Side-chain edits in a minibinder against a GNAT family N-acetyltransferase

The site on this GNAT family N-acetyltransferase from Bacteroidota poses a mixed chemical problem. An exposed strand offers backbone hydrogen bonds and carries acidic side chains, while the helical surface beside it mingles leucines with lysines and arginines. A binder has to cover the nonpolar parts without stranding the polar ones.

Target sequence: MMNFEYDIYCKDFEDLGLCELYDIMALRSEVFVVEQNCPYLDPDGKDKYCDHLMIYDVNEEKLVAYARIVPPGKSYRGYASIGRVVNSMKYRNTGLGKLLMANAIRLTKEYYPDKKIKISAQTYLSDFYQSFGFKKTGKEYLEDNIPHIAMVLD

Starting design, a 94-residue minibinder: RRRRFHLSIRNDEDDPNEYVRVSVPKRDQEEFKRAFRRFNGGRNVRAEEDGDRVRFYLSLKDLRRDDDDDDDFDEGVLAAVADFMIVIFRVRRR

Predicted complex (target, then binder):
């Protein structure tokens, strides 16, 4: 697409509108459950404590990318985290994933300046996360039968 | 305390100067202004106030200054903006 316009929002759970929450759950379900054909309970109780980073395509009026910023102690003791990183299929390979992660990292460092960021990355995406400075730590493990590796950004 | 952040990014393929527009809340303008100036050789990037927001204009030539051989630039504009933001906001730490 030659012209684009994206609005990028980050809000804590209590500041989300009902439509924003619906859009988040719809996009996560579309990709993590339907597209990946992986039945699991995607809302895991952490969302209520998170900041929710949303990218809307203004022209399509649609949520097209999302990540959650997880406070220290909710996923990893002593670390902030970023999770549920997702782009809508139409918007892959457009640079939007890089834009999402750049903002997620910047905001996480702003919100938790004394904390490193730890993630559980699907192994096939490790090069993507390494491009932001994440480094692998420990060995591979299975999560929902998909290879993962923990990675940390200082 | 409520955390609210809003950033708008727009390109306009009909703009003869090939700008990407970045709109930020006024409360964040000094952070973005400093970051953009560091990258832009100590000079401020063009900015316009719009109510409680500030709109910055990022020249696409400045985003790709050192590596001017991007054959698929139209498809990679968001990637170029993302790489620029990684550099100027120091998302990756040494």
């Amino acid at each position: 697409m030659m012209n684009f316009e994206y609005d990028i929002y980050c809000k804590d759970f209590e500041d989300l509108g009902l439509c924003e929450l619906y859009d988040i759950m719809a996009l996560r379900s579309e990709v993590f459950v339907v597209e990946q054909n992986c039945p699991y309970l995607d809302p895991d109780g952490k969302d209520k404590y998170c900041d929710h980073l949303m990218i809307y395509d203004v022209n399509e009026e649609k949520l097209v990318a999302y990540a959650r910023i997880v406070p220290p102690g909710k996923s990893y003791r002593g670390y902030a985290s970023i999770g549920r990183v997702v782009n809508s299929m139409k918007y892959r390979n457009t640079g939007l994933g890089k834009l999402l992660m750049a903002n997620a990292i910047r905001l996480t460092k702003e919100y938790y300046p004394d904390k490193k960021i730890k993630i559980s990355a699907q192994t096939y995406l490790s090069d993507f996360y390494q491009s932001f400075g994440f480094k692998k730590t420990g060995k591979e493990y299975l999560e929902d039968n998909i290879p993962h590796i923990a990675m940390v950004l200082d | 305390r409520r955390r609210r952040f809003h950033l708008s990014i727009r390109n306009d393929e009909d703009d003869p100067n090939e700008y990407v527009r970045v709109s930020v809340p006024k409360r964040d303008q000094e952070e973005f202004k400093r970051a953009f100036r560091r990258f832009n050789g100590g000079r401020n990037v063009r900015a316009e106030e719009d109510g409680d927001r500030v709109r910055f204009y990022l020249s696409l030539k400045d985003l790709r200054r050192d590596d001017d051989d991007d054959d698929d630039f139209d498809e990679g504009v968001l990637a170029a903006v993302a790489d620029f933001m990684i550099v100027i906001f120091r998302v990756r730490r040494r």

All structures and changes in binding described here come from computation, and none has been measured.

At the start, the binder's first strand pairs with the target's: binder F5, L7, I9 and N11 make backbone hydrogen bonds to target C10, I8, Y6 and F4, respectively. The binder's second helix lays L78, A82 and I86 against target residues including L96, L99 and F132. Each trial edits the reference, meaning the best design so far, and is compared with it. Edits always name binder residues.

Trial 1, R4A/R92Y/R93L, leaves predicted affinity about the same. All three sit in loops. Position 4 only grazes the target either way, Y92 gives up the arginine's hydrogen bond to the backbone of target S131, and L93 rests on target R106 instead of D154. Binder R2 and R3 also lose their salt bridges to target D15 and D51. These peripheral contacts appear dispensable, but the edits offer no advantage and are dropped.

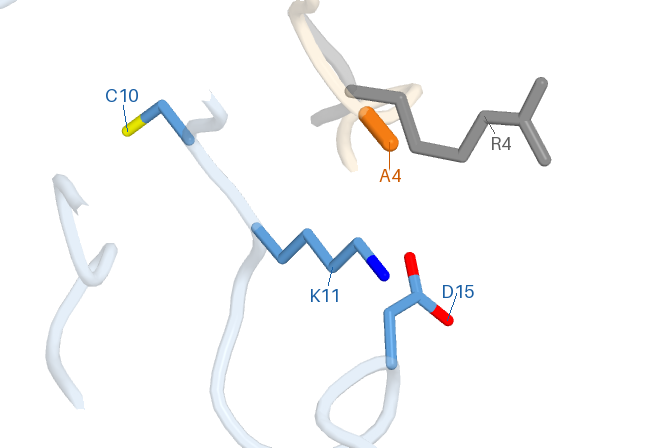
R4A near target C10, K11 and D15, with the old side chain in gray, the new one in orange and target residues in blue. The close-ups each come from a single predicted structure, whose polar contacts are dashed; the text counts only contacts that most of the models share.

Trial 2 makes R3H, with no appreciable change in predicted binding. The loop arginine forms a salt bridge with target D51 and lies against target Y111. Histidine keeps both partners, hydrogen bonding to D51, and adds a backbone hydrogen bond to target D12. One polar arrangement seems to stand in for the other, and the reference keeps R3.

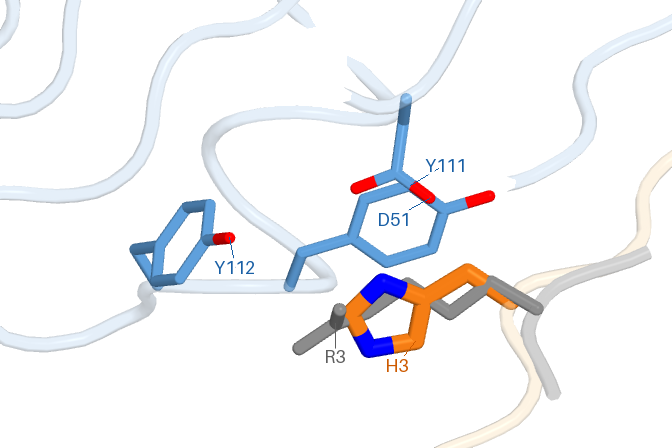
R3H with target D51, Y111 and Y112.

In trial 3, H6E/A79W is expected to reduce affinity. H6, on the first strand, lies against target D7 and Y9, while A79, on the second helix, just reaches target T94 and G95. The variant cannot be placed reliably, so its contacts are unknown. Glutamate may be repelled by D7, or tryptophan may crowd the target loop; the trial cannot separate the two.

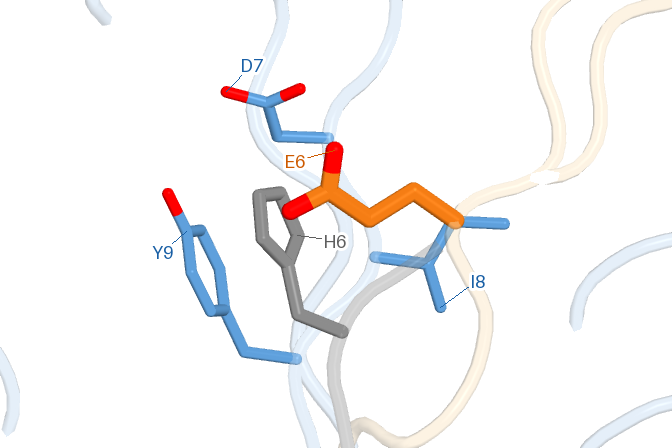
H6E laid onto the earlier design's pose, beside target D7, I8 and Y9.

Trial 4, L7K, gives a large predicted loss. L7 sits in the middle of the paired strand, bonded to the backbone of target I8 and touching its side chain. No dependable binding mode emerges with lysine. A likely reason is the cost of burying a charge against this nonpolar neighbor.

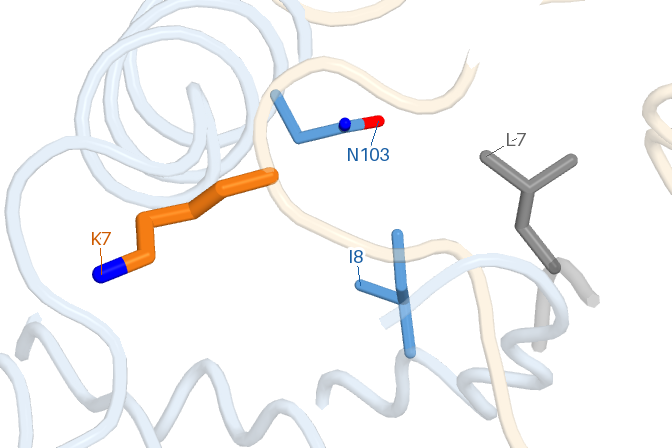
L7K placed on the earlier design's pose, with target I8 and N103.

The edits of trial 5, F5Y/N11D/F32L, are predicted to destabilize the complex severely. F5 contacts target C10, R106 and L107 at one end of the strand pairing, and N11 hydrogen bonds to the backbone of target M2 and F4 at the other. F32, in the first helix, brushes target R106. Aspartate would lack the side-chain hydrogen bond donor of asparagine, but with three edits and no trustworthy structure, the cause stays open.

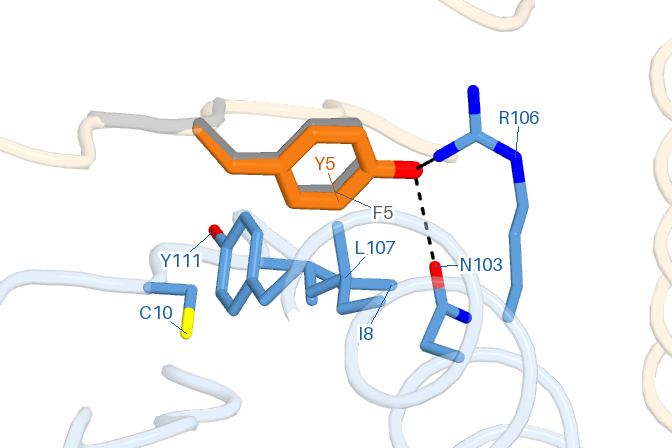
F5Y among target I8, C10, N103, R106, L107 and Y111.

Trial 6 is S8D, which is predicted to impair binding greatly. The serine, on the paired strand, hydrogen bonds to target D7. Aspartate would put a carboxylate next to that acid and near target E5. The variant has no well-defined position on the target, so charge repulsion is an inference, though a natural one.

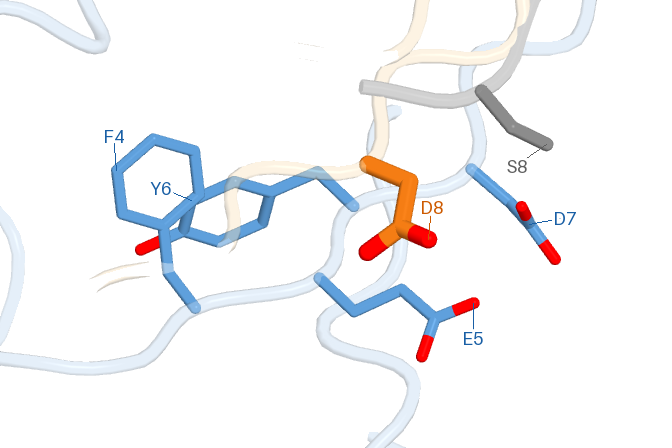
S8D overlaid on the earlier design's pose, facing target F4, E5, Y6 and D7.

With R93Q in trial 7, expected affinity is essentially unchanged. The loop arginine touches target D154, whereas glutamine hydrogen bonds to that residue's backbone and leans on target K109. As in trial 1, this position can apparently change partners at little cost. The edit is not kept.

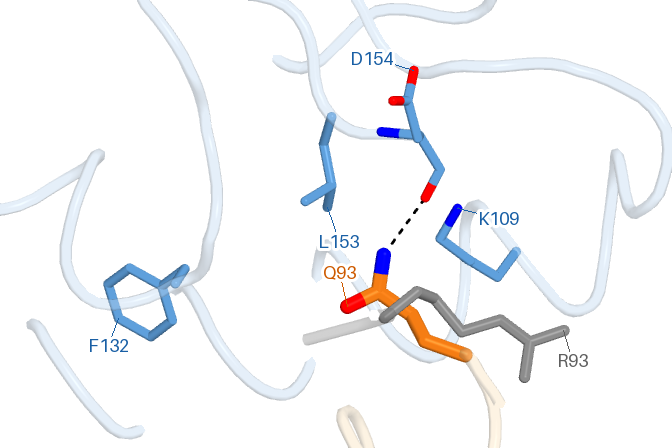
R93Q near target K109, F132, L153 and D154.

Trial 8, R10M/F32M/D83E, brings neither a predicted gain nor a loss. On the strand, methionine touches target E5 as arginine does. M32 loses the faint contact with target R106, and E83, in the second helix, fails to keep the aspartate's salt bridge to target K98. That bridge seems inessential, perhaps because water competes well for exposed charges. The reference is still the starting design.

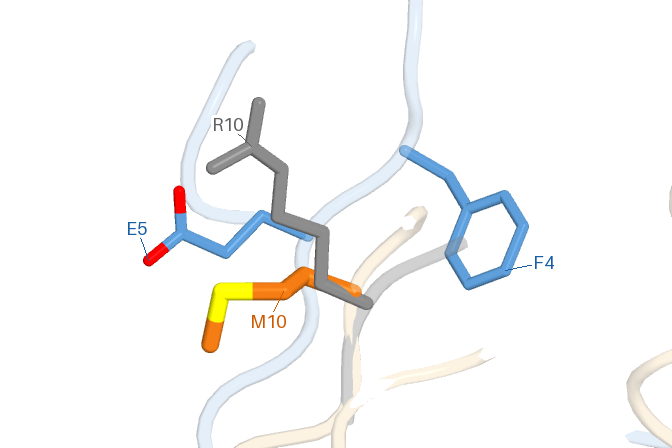
R10M beside target F4 and E5.

In trial 9, L7A/S8H is expected to enhance affinity. Alanine preserves both the backbone hydrogen bond and the contact with target I8, and binder I9 now touches I8 too. Histidine hydrogen bonds to target E5 as well as D7, where serine reaches only D7. This fits the earlier picture of a nonpolar position 7 and a position 8 suited to donating hydrogen bonds to acids, although neither edit can be credited alone. Both enter the reference.

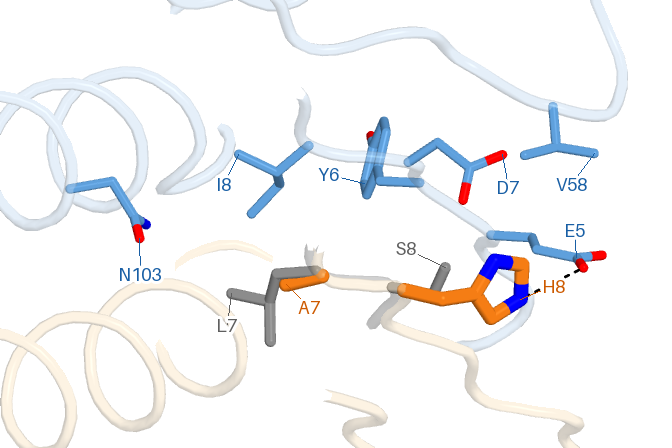
L7A and S8H with target E5, Y6, D7, I8, V58 and N103.

A large predicted loss follows A82Y in trial 10. The alanine, on the second helix, sits directly against target K98 and L99. With tyrosine, the binder finds no convincing placement. The ring probably has no room where the two helices meet.

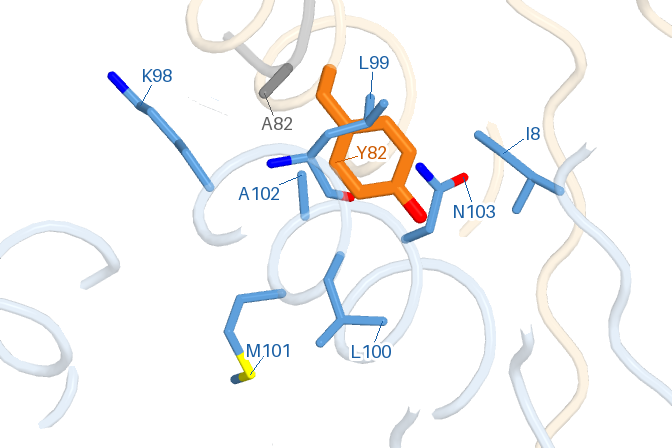
A82Y set onto the earlier design's pose, against target I8 and residues K98 to N103.

Trial 11, R2Q/D74K/I88E, is expected to reduce affinity sharply. In the reference, loop residue R2 forms a salt bridge with target D15, and on the second helix D74 touches target M2 and I88 touches target R106. The edits remove a charge, reverse another and make a nonpolar residue acidic. The resulting complex is too uncertain to show which matters, though trial 1 suggests that the R2 bridge can be spared.

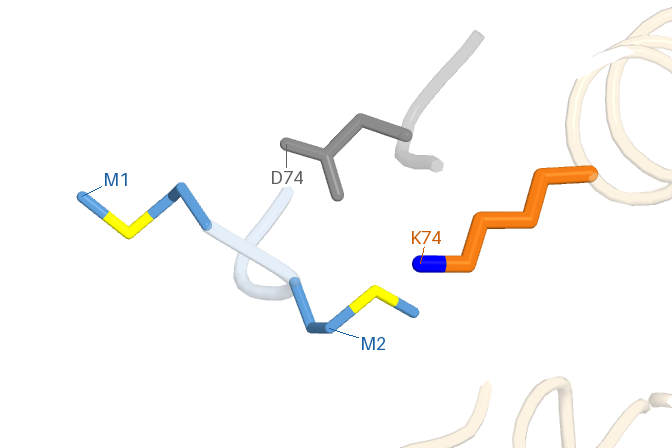
D74K laid onto the earlier design's pose, near target M1 and M2.

Trial 12 makes E75K and is predicted to improve binding. This second-helix glutamate touches target N93 and T94, while lysine touches only T94. Elsewhere, binder N11 regains contact with target N3 and a hydrogen bond to the backbone of target F4. Lysine forms no salt bridge, and the local contacts do not explain the gain. Removing an acid from beside this loop may be what helps. K75 is carried forward.

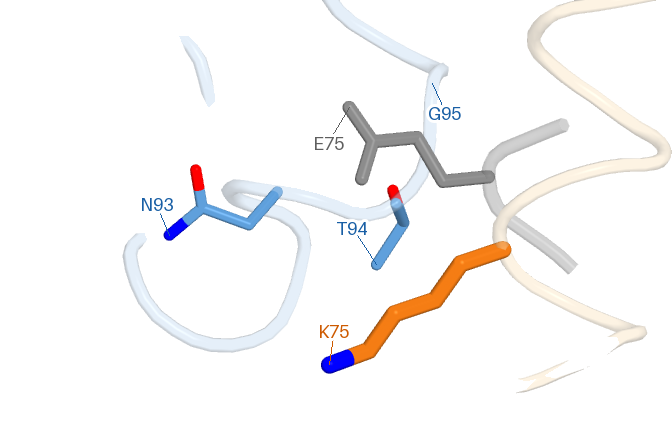
E75K beside target N93, T94 and G95.

In trial 13, F5Y/D28Y/M85F is predicted to stabilize the complex. Y5 keeps the backbone bond to target C10 and the contacts with target R106 and L107, and adds hydrogen bonds to target N103 and R106. In the first helix, D28 has no lasting target contact, but Y28 lies against target R106 and E110 and hydrogen bonds to E110. In the second helix, F85 settles on target L99 and N103, which methionine only skims.

All three rings thus meet the same target helix, plausibly covering its nonpolar atoms while the hydroxyls satisfy polar groups. Their separate shares are unknown. The presence of F5Y here suggests that the loss in trial 5 came from its companions or from that combination. The three edits join the reference.

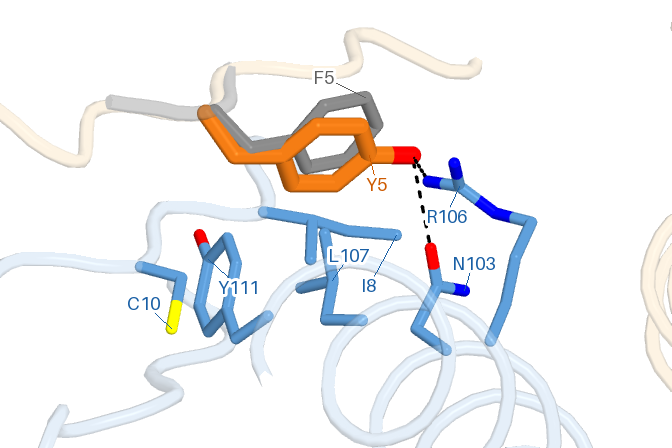
F5Y with target I8, C10, N103, R106, L107 and Y111.

Trial 14, F89A, gives a predicted loss. From the loop after the second helix, phenylalanine spans target I105, R106 and K109, whereas alanine reaches only R106. The ring probably earns its place by covering the isoleucine and the hydrocarbon stems of the two basic residues. F89 stays.

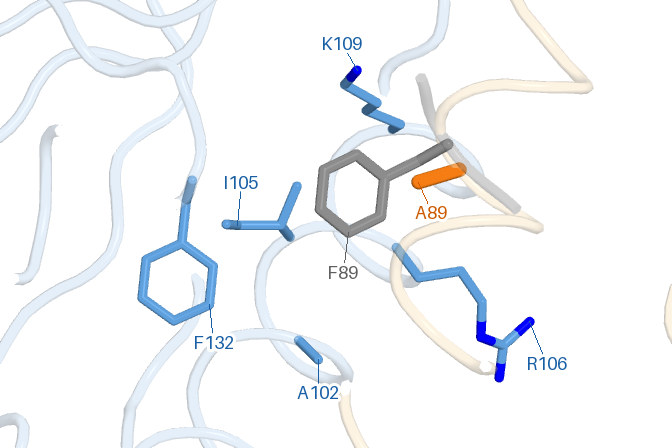
F89A with target A102, I105, R106, K109 and F132.

For I9L/N17E in trial 15, binding is predicted to be heavily impaired. I9 pairs with the backbone of target Y6 and touches target L99, tying the strand to the helical surface. N17, in a loop, has only marginal contact with target M1. No credible complex is obtained. Losing the beta-branched shape of isoleucine, which suits strands, is a plausible cause, but the added charge at 17 cannot be excluded.

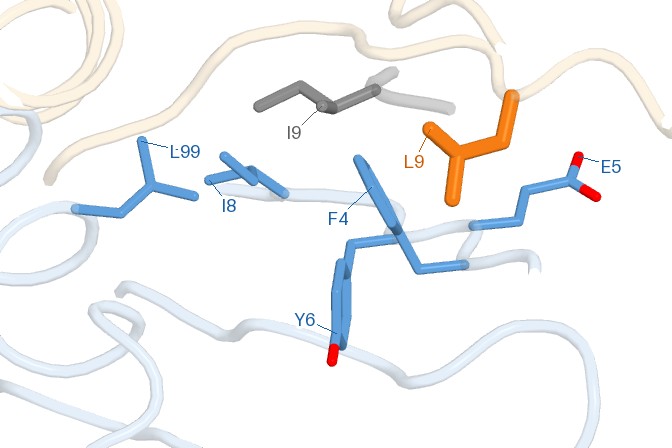
I9L placed on the earlier design's pose, among target F4, E5, Y6, I8 and L99.

Trial 16, Y5N, is expected to reduce affinity. Asparagine loses the backbone bond to target C10 and the contacts with target N103, R106 and L107, and instead meets target D7 and Y9. Binder H6 now pairs with target I8, which suggests that the strand has slipped out of register. An aromatic ring at 5 appears to anchor the pairing, and Y5 is retained.

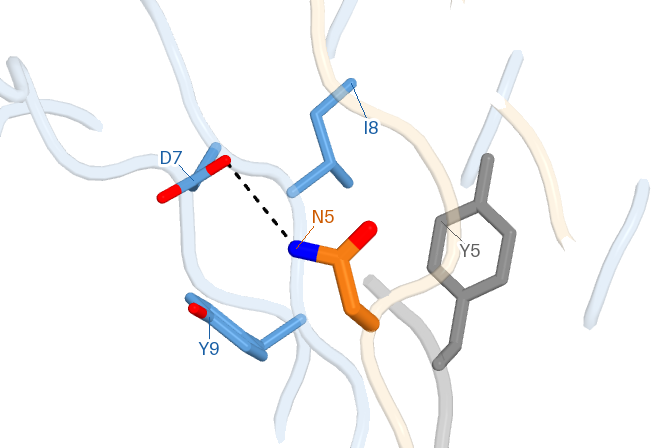
Y5N with the old binder laid onto the new pose, near target D7, I8 and Y9.

In trial 17, K75Y/R93L makes little difference to predicted binding. Tyrosine lies against target N93, T94 and G95, which lysine only skirts in this reference. L93 touches target K109, where arginine has no stable partner. The extra contact brings no evident benefit, and position 75 does not seem to need a positive charge. Neither edit is kept.

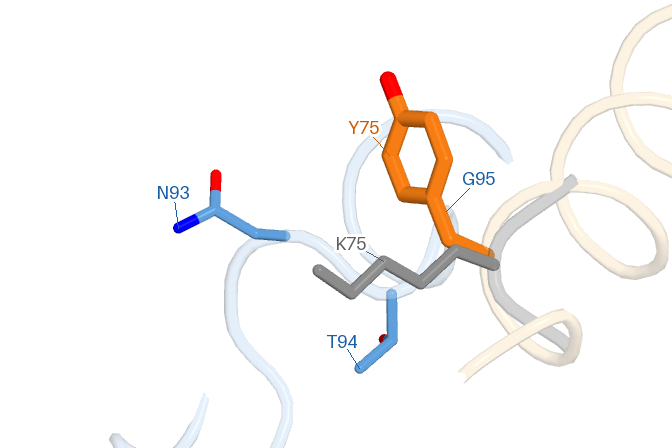
K75Y beside target N93, T94 and G95.

The best design overall is the one from trial 13, carrying F5Y/L7A/S8H/D28Y/E75K/M85F. It shows a large predicted gain over the start, and its interface is modelled with confidence.

Final design: RRRRYHAHIRNDEDDPNEYVRVSVPKRYQEEFKRAFRRFNGGRNVRAEEDGDRVRFYLSLKDLRRDDDDDDDFDKGVLAAVADFFIVIFRVRRR

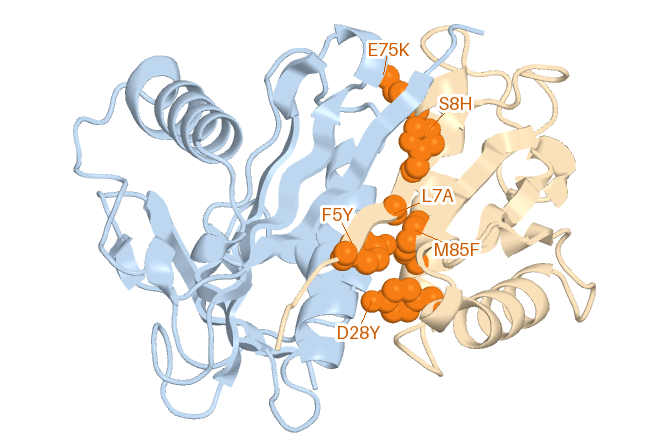
The final complex, with the target in pale blue, the binder in pale orange and the side chains that differ from the start as orange spheres.

For this target, the predictions favor a strand paired in register through binder positions 5, 7, 9 and 11. Position 5 suits an aromatic ring, with tyrosine able to bond to target N103 and R106. Position 7 suits a nonpolar residue, and alanine is enough. Position 8 suits a hydrogen bond donor facing target E5 and D7. H6, I9 and N11 are best kept, although each was changed only alongside other edits.

Against the target's helical surface, the predictions favor a small residue at binder position 82, a ring at 89 and, as a group with Y5, aromatics at 28 and 85. Lysine or tyrosine serves at 75, where lysine outperforms glutamate. Binder loop positions 3, 4, 92 and 93 look tolerant, as does the salt bridge at 83. The changes to avoid are lysine at 7, an acid at 8, bulk at 82 and loss of the rings at 5 or 89.